# Reading an antibody interface on a DUF1127 protein

The surface this antibody Fv covers is largely helical, with charged side chains set among alanines, glutamines and a tryptophan. It belongs to the target, a DUF1127 domain-containing protein from Bradyrhizobium. All structures and outcomes here are computed predictions, not measurements.

Target sequence: MSSAIELIVDGYARLKDRQSLEELRMHRRRLAVDLKARTGFDCRWSIAQVEQDIAVIEAGLETLSSPADRGQLPSQPIRRFAARA

Starting Fv: VH: EVQLVESGGDLVKPGGSLKLSCAASGFDFDLYFMSWVRQTPDKRLEWVATILINSPSKYYPDTVKGRFTISRDNAKNTLYLQMSSLKSEDTAMYYCTRNTFDPTGVTKYIDYWGQGTSVTVSS VL: NIMMTQSPSSLAVSAGEKVTMNCKSSQSLLSEEYQANKLAWYQQKPGQSPKLLIYWASTRASGVPDRFTGSGSGTDFTLTISSVQTEDLAVYYCHQVFSYRNRTFGGGTKLEIK

Modelled complex:
Amino acid sequence: MSSAIELIVDGYARLKDRQSLEELRMHRRRLAVDLKARTGFDCRWSIAQVEQDIAVIEAGLETLSSPADRGQLPSQPIRRFAARA
Amino acid sequence: EVQLVESGGDLVKPGGSLKLSCAASGFDFDLYFMSWVRQTPDKRLEWVATILINSPSKYYPDTVKGRFTISRDNAKNTLYLQMSSLKSEDTAMYYCTRNTFDPTGVTKYIDYWGQGTSVTVSS
Amino acid sequence: NIMMTQSPSSLAVSAGEKVTMNCKSSQSLLSEEYQANKLAWYQQKPGQSPKLLIYWASTRASGVPDRFTGSGSGTDFTLTISSVQTEDLAVYYCHQVFSYRNRTFGGGTKLEIK
């Protein structure tokens, strides 16, 4: 069911791409808020699936924030790579 | 009324295996993350496993990783803990627990605990 | 791993007295994303399973009397019982849920009533 989310998160985590994981979490949190605000529909299953996605994303982010990693460089060198492109 | 009823605790020898079960009722089981927490004889509490609602996503501390497997059967409203390569340090009361987000949907907490089932690992 | 240290390990007070117990984590439990401390307090009465008292460090769970107050932020947290009652005899545990991969409990504070 959420095997797609696990693959995406593993991919970003291998790349040490914290920003992409944080953006994905933000999108899922917004979706959860929108689903919770709907009336006239039973959205409980959809909300549970989105909350599961959020849990998977947060567990992925944690692999970048282990005690040994919390004060260290990102997965890419701090070369301002995107800014130079 | 939310009920979580554990079973399957027993006396086993080191190196043995045991499977715990937790029968859930009074709520929509398949909407909730579930966990096992154990309480050792010195009254310390230790988280041992969490399973998400319908995913292979399972989380364990290093102390049990590779030896314990959490699983669930949503059709039967049942949570399981398969334990293998048991050690004396695994002696504890094992609690089935329900996890939910707080009312704002931000943070997960254990909101219900079962009665526990006792596991003793001794020669 | 996030280590959780509780103090004192035990204490005894008379009914009606104010009780304060402490919980300290080895790293901050303040989630910047949520602006919330991911800490909960649990009460375990003799012969019973634990019960949720406080989540988000300071928010009382449903049905918890307002004599129970959680406070603190970051690494230092406090549970206060403003006027202890005889039914408050229990062990109190703090629990961090900041880490999805390693959720830990404090060692507990045993409260006895003289």

HC and LC mark the binder's heavy and light chains, each numbered sequentially, and residues without either label are the target's. Each trial mutates the parent, meaning the best design so far, and is compared with it.

## Trial 1: HC S55→N and LC R101→D

Q: HC S55, in CDR-H2, hydrogen-bonds to E6. LC R101, in CDR-L3, packs against A59, E62 and T63, with backbone-mediated hydrogen bonds to A59 and E62. What is the predicted outcome of HC S55→N with LC R101→D?

A: Impaired binding, so the parent stays. HC N55 finds no lasting contact. LC D101 keeps the backbone bond to E62 but loses the packing and brings a negative charge close to that glutamate. Repulsion is a plausible cause, though either mutation could contribute.

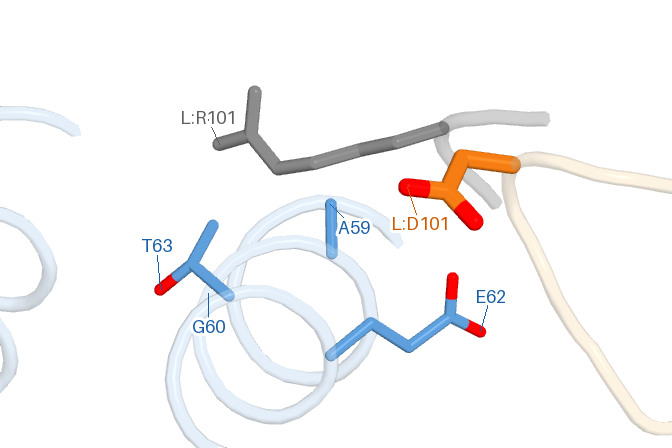
LC R101→D beside A59, G60, E62 and T63, with the old side chain gray, the new one orange and target residues blue. These views use one predicted model apiece and draw its polar contacts as dashes; the text goes by what most predictions agree on, which may be fewer bonds.

## Trial 2: HC F33→D

Q: HC F33, in CDR-H1, rests against Q52 and A55. Is the target predicted to be bound less tightly after HC F33→D?

A: Yes, far less tightly, and the mutation is dropped. The variant cannot be placed reliably on the target. Aspartate probably fails to replace the ring's nonpolar surface, and its charge would be costly to bury.

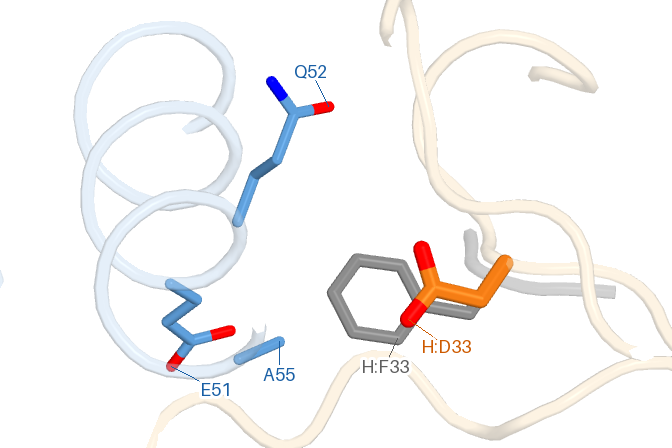
HC F33→D with target E51, Q52 and A55.

## Trial 3: HC P56→G

Q: HC P56, in CDR-H2, only grazes E6. Does HC P56→G hurt predicted binding?

A: No, it is essentially unchanged, and the parent is kept. Glycine also grazes E6, while HC I53 gains packing on W45. The proline ring seems to contribute little here.

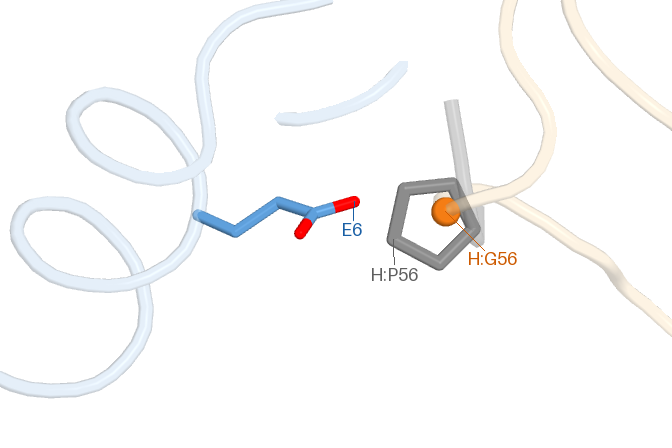
HC P56→G with target E6.

## Trial 4: HC I53→L

Q: HC I53, in CDR-H2, packs against A48, Q49 and Q52 and makes a backbone hydrogen bond to Q52. Should HC I53→L be considered a predicted downgrade from the parent?

A: No, an upgrade, and it becomes the parent. Leucine keeps the same contacts. Elsewhere, HC P103 gains a backbone bond to K36, while HC N54 loses its backbone bond to Q52 and LC K38 its salt bridge with E58. Branching farther from the backbone may suit this helix face, but the contacts alone do not explain the gain.

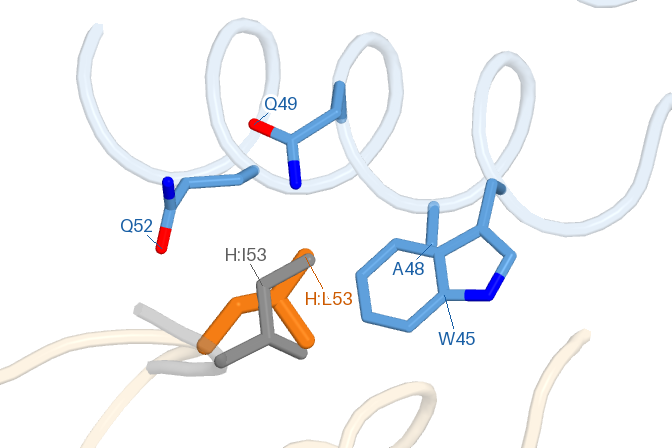
HC I53→L with target W45, A48, Q49 and Q52.

## Trial 5: HC L52→E and HC D102→Q

Q: HC L52, in CDR-H2, lies against Q52 and A55, and HC D102, in CDR-H3, brushes K36. Can HC L52→E with HC D102→Q out-bind the parent in the prediction?

A: No, it falls far short and is discarded. No dependable binding arrangement emerges. A carboxylate on the patch shared with HC F33 is the likelier culprit, echoing trial 2, but the two mutations are not separated.

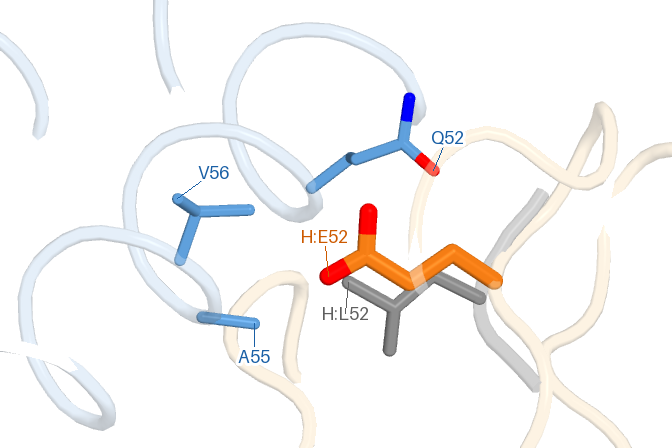
HC L52→E with target Q52, A55 and V56, the variant overlaid on the parent's pose.

## Trial 6: LC Q27→Y

Q: LC Q27, in CDR-L1, has no stable contact with the target. If we make LC Q27→Y, do we lose predicted affinity?

A: No, it is about the same, and the parent stands. Tyrosine finds no stable partner either, so the position probably lies outside the interface. The hydrogen bonds from HC P103 to K36 and LC Y100 to E58 disappear at no evident cost.

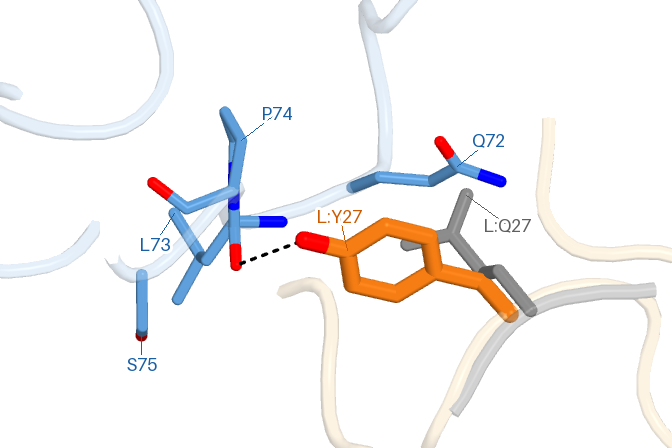
LC Q27→Y with target Q72, L73, P74 and S75, the parent overlaid on the variant's pose.

## Trial 7: HC N54→L

Q: HC N54, in CDR-H2, now touches Q52 only lightly. How does HC N54→L affect modelled binding?

A: It impairs binding and is not kept. Leucine makes a backbone hydrogen bond to Q52, so the contacts do not account for the decline. Asparagine may better suit the loop's shape or its polar surroundings.

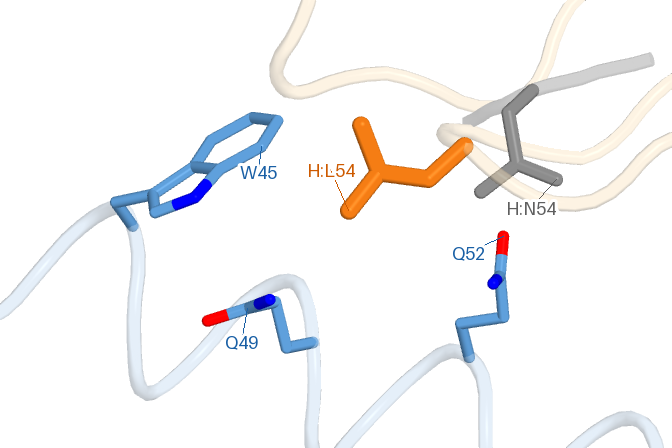
HC N54→L with target W45, Q49 and Q52, the parent overlaid on the variant's pose.

## Trial 8: HC L52→P and HC D102→E

Q: HC L52 still covers Q52 and A55, and HC D102 skims K36. Is the target expected to be bound less tightly after HC L52→P with HC D102→E?

A: Yes, less tightly, so the parent stays. Proline reaches Q52 but not A55, and HC E102 has no persistent contact, although HC F101 gains packing on R44. Poorer coverage of A55 may be responsible, but the second mutation clouds that reading.

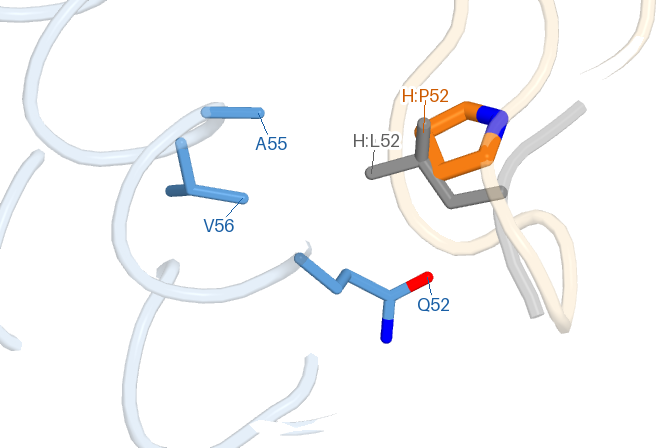
HC L52→P with target Q52, A55 and V56.

## Trial 9: HC L31→F and LC R101→G

Q: HC L31, in CDR-H1, packs against R44 and W45. LC R101 lies on E62 and T63 and hydrogen-bonds to A59 and E62. Does HC L31→F with LC R101→G hurt computed binding?

A: Yes, severely, and both are dropped. Phenylalanine keeps leucine's partners, but glycine hardly reaches E62, and LC Y100 loses its bond to E58. Removing the side chain at LC 101 is the more visible loss, though a poor fit of the larger ring is also possible.

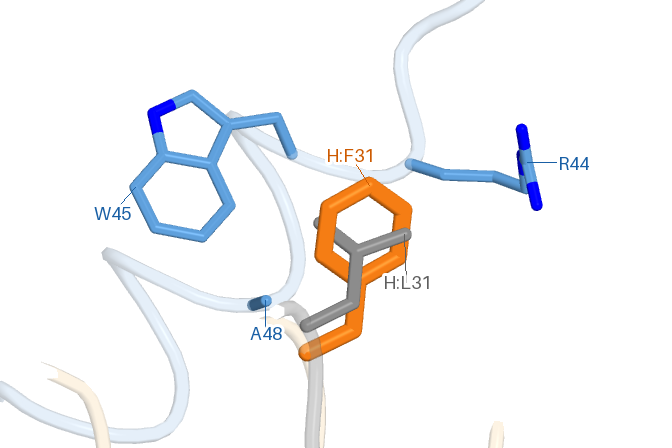
HC L31→F with target R44, W45 and A48.

## Trial 10: HC S57→L and HC G105→D

Q: HC S57, in CDR-H2, hydrogen-bonds to E6, while HC G105, in CDR-H3, grazes K36 and E51. Is HC S57→L with HC G105→D a predicted downgrade?

A: Yes, a downgrade, and the parent remains. Leucine trades the hydrogen bond for packing on E6, Q52 and V56, and aspartate makes no lasting contact. HC K108 gains a salt bridge with E51, while LC Y100 loses its bond to E58. The added contacts may not repay losing a hydroxyl beside E6 or a flexible glycine in the loop.

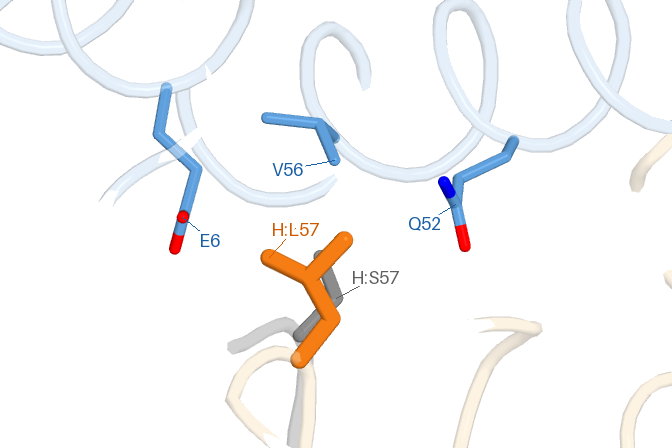
HC S57→L with target E6, Q52 and V56.

## Trial 11: HC K58→T and LC R101→Y

Q: HC K58, in CDR-H2, has no regular target partner. LC R101 hydrogen-bonds to A59 and E62 and packs on E62 and T63. Can HC K58→T with LC R101→Y out-bind the parent in the model?

A: Yes, it can, and both mutations carry forward. HC T58 stays out of contact. Tyrosine gives up the hydrogen bonds but lies across A59, E62 and T63, and HC V106 gains packing on E51 and I54. Together with the aspartate and glycine variants, this suggests that LC 101 benefits from bulk and needs no positive charge, although it never changes alone.

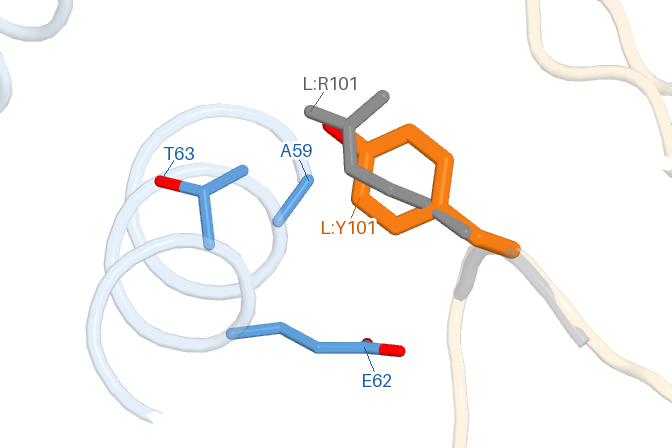
LC R101→Y with target A59, E62 and T63.

## Trial 12: HC V106→P and LC R103→P

Q: HC V106, in CDR-H3, sits against E51 and I54, while LC R103, in CDR-L3, makes no steady contact. If we make HC V106→P and LC R103→P, do we lose predicted affinity?

A: Yes, it falls, and neither is kept. HC P106 retains I54 but loses E51, LC P103 stays out of contact, and HC P56 loses packing on S2. Proline restricts the backbone and removes its amide hydrogen, so either loop may be distorted.

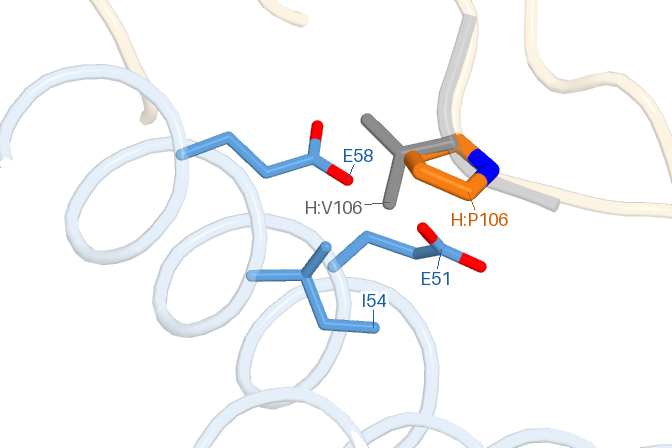
HC V106→P with target E51, I54 and E58.

## Trial 13: HC P56→G

Q: In the current parent, HC P56 packs against M1, S2 and E6. How would you characterise the predicted outcome of HC P56→G now?

A: Essentially unchanged binding, so proline stays. Glycine only brushes E6, and HC D30 loses its packing on W45. Contacts with the target's N-terminal tip appear to be worth little, perhaps because that end is mobile.

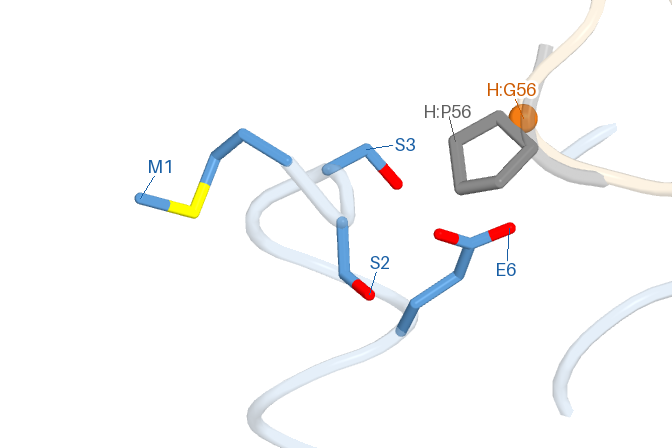
HC P56→G with target M1, S2, S3 and E6.

## Trial 14: HC D102→T

Q: HC D102 now makes a backbone hydrogen bond to K36. Is the target predicted to be bound less tightly after HC D102→T?

A: No, more tightly, and this becomes the parent. Threonine packs on A48 and E51. HC P103 settles against R44 and I47, and HC N54 regains its backbone bond to Q52, while HC V106 leaves E51 and I54. A compact, neutral residue probably approaches E51 more easily than an acid does. The earlier glutamine and glutamate came with mutations at HC 52, so neither tests this cleanly.

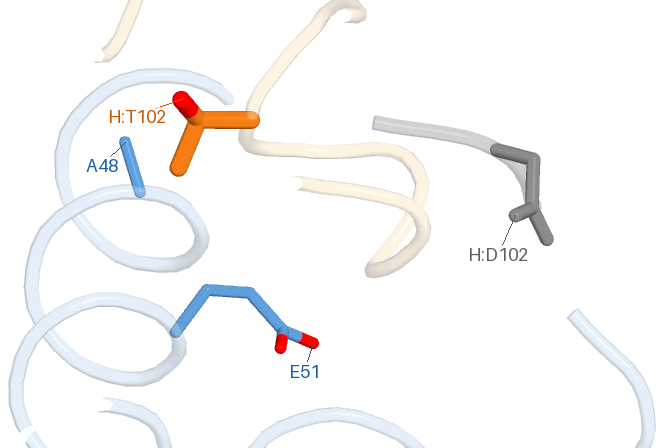
HC D102→T with target A48 and E51, the parent overlaid on the variant's pose.

## Trial 15: HC D30→A

Q: HC D30, in CDR-H1, leans on W45. Does HC D30→A hurt predicted binding?

A: No, it is about level, and the parent is retained. Alanine also packs on W45, suggesting that this contact does not need the carboxylate.

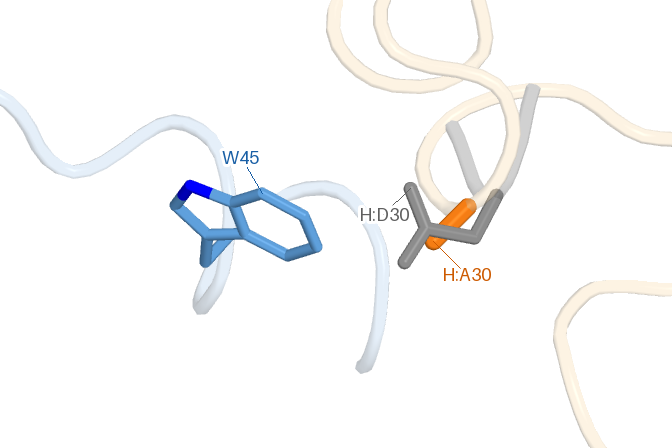
HC D30→A with target W45.

## The resulting design

The best design comes from trial 14 and carries HC I53→L, HC K58→T, HC D102→T and LC R101→Y. It is predicted to bind far better than the starting Fv, and its interface is modelled with confidence.

Final Fv: VH: EVQLVESGGDLVKPGGSLKLSCAASGFDFDLYFMSWVRQTPDKRLEWVATILLNSPSTYYPDTVKGRFTISRDNAKNTLYLQMSSLKSEDTAMYYCTRNTFTPTGVTKYIDYWGQGTSVTVSS VL: NIMMTQSPSSLAVSAGEKVTMNCKSSQSLLSEEYQANKLAWYQQKPGQSPKLLIYWASTRASGVPDRFTGSGSGTDFTLTISSVQTEDLAVYYCHQVFSYYNRTFGGGTKLEIK

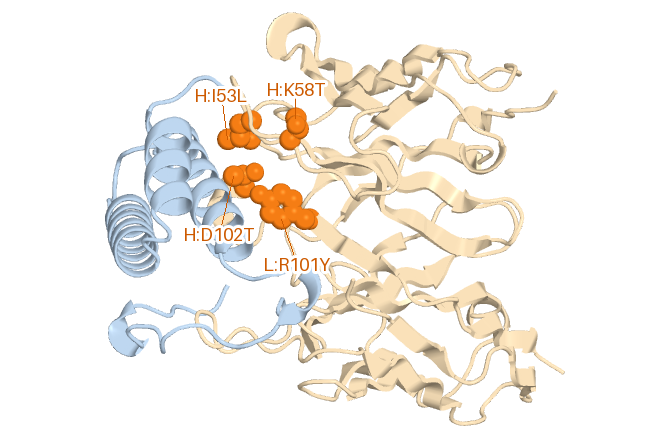
The final complex, with the target pale blue, the binder pale orange and side chains that differ from the start as orange spheres.

## What the target wants

The predictions favor uncharged packing along the helix from A48 to T63. That means an aromatic ring at HC 33 and leucine at HC 52 over Q52 and A55, leucine at HC 53 against A48 and Q52, and threonine at HC 102 against A48 and E51. Farther along, LC Y100 and LC Y101 cover the stretch from A55 to T63, with bulk apparently useful at LC 101.

Polar partners surround this packing: HC N54 for Q52, HC S57 for E6, LC S99 for E62, and salt bridges from HC D28 to R44 and LC E33 to R25 and R29. Of these, only HC N54 is tested alone, and it is preferred to leucine. HC 30, HC 56 and LC 27 tolerate the substitutions tried.

The predictions argue most clearly against aspartate at HC 33. With less certainty, because the mutations come in pairs, they also disfavor glutamate or proline at HC 52, aspartate or glycine at LC 101, and prolines introduced together at HC 106 and LC 103.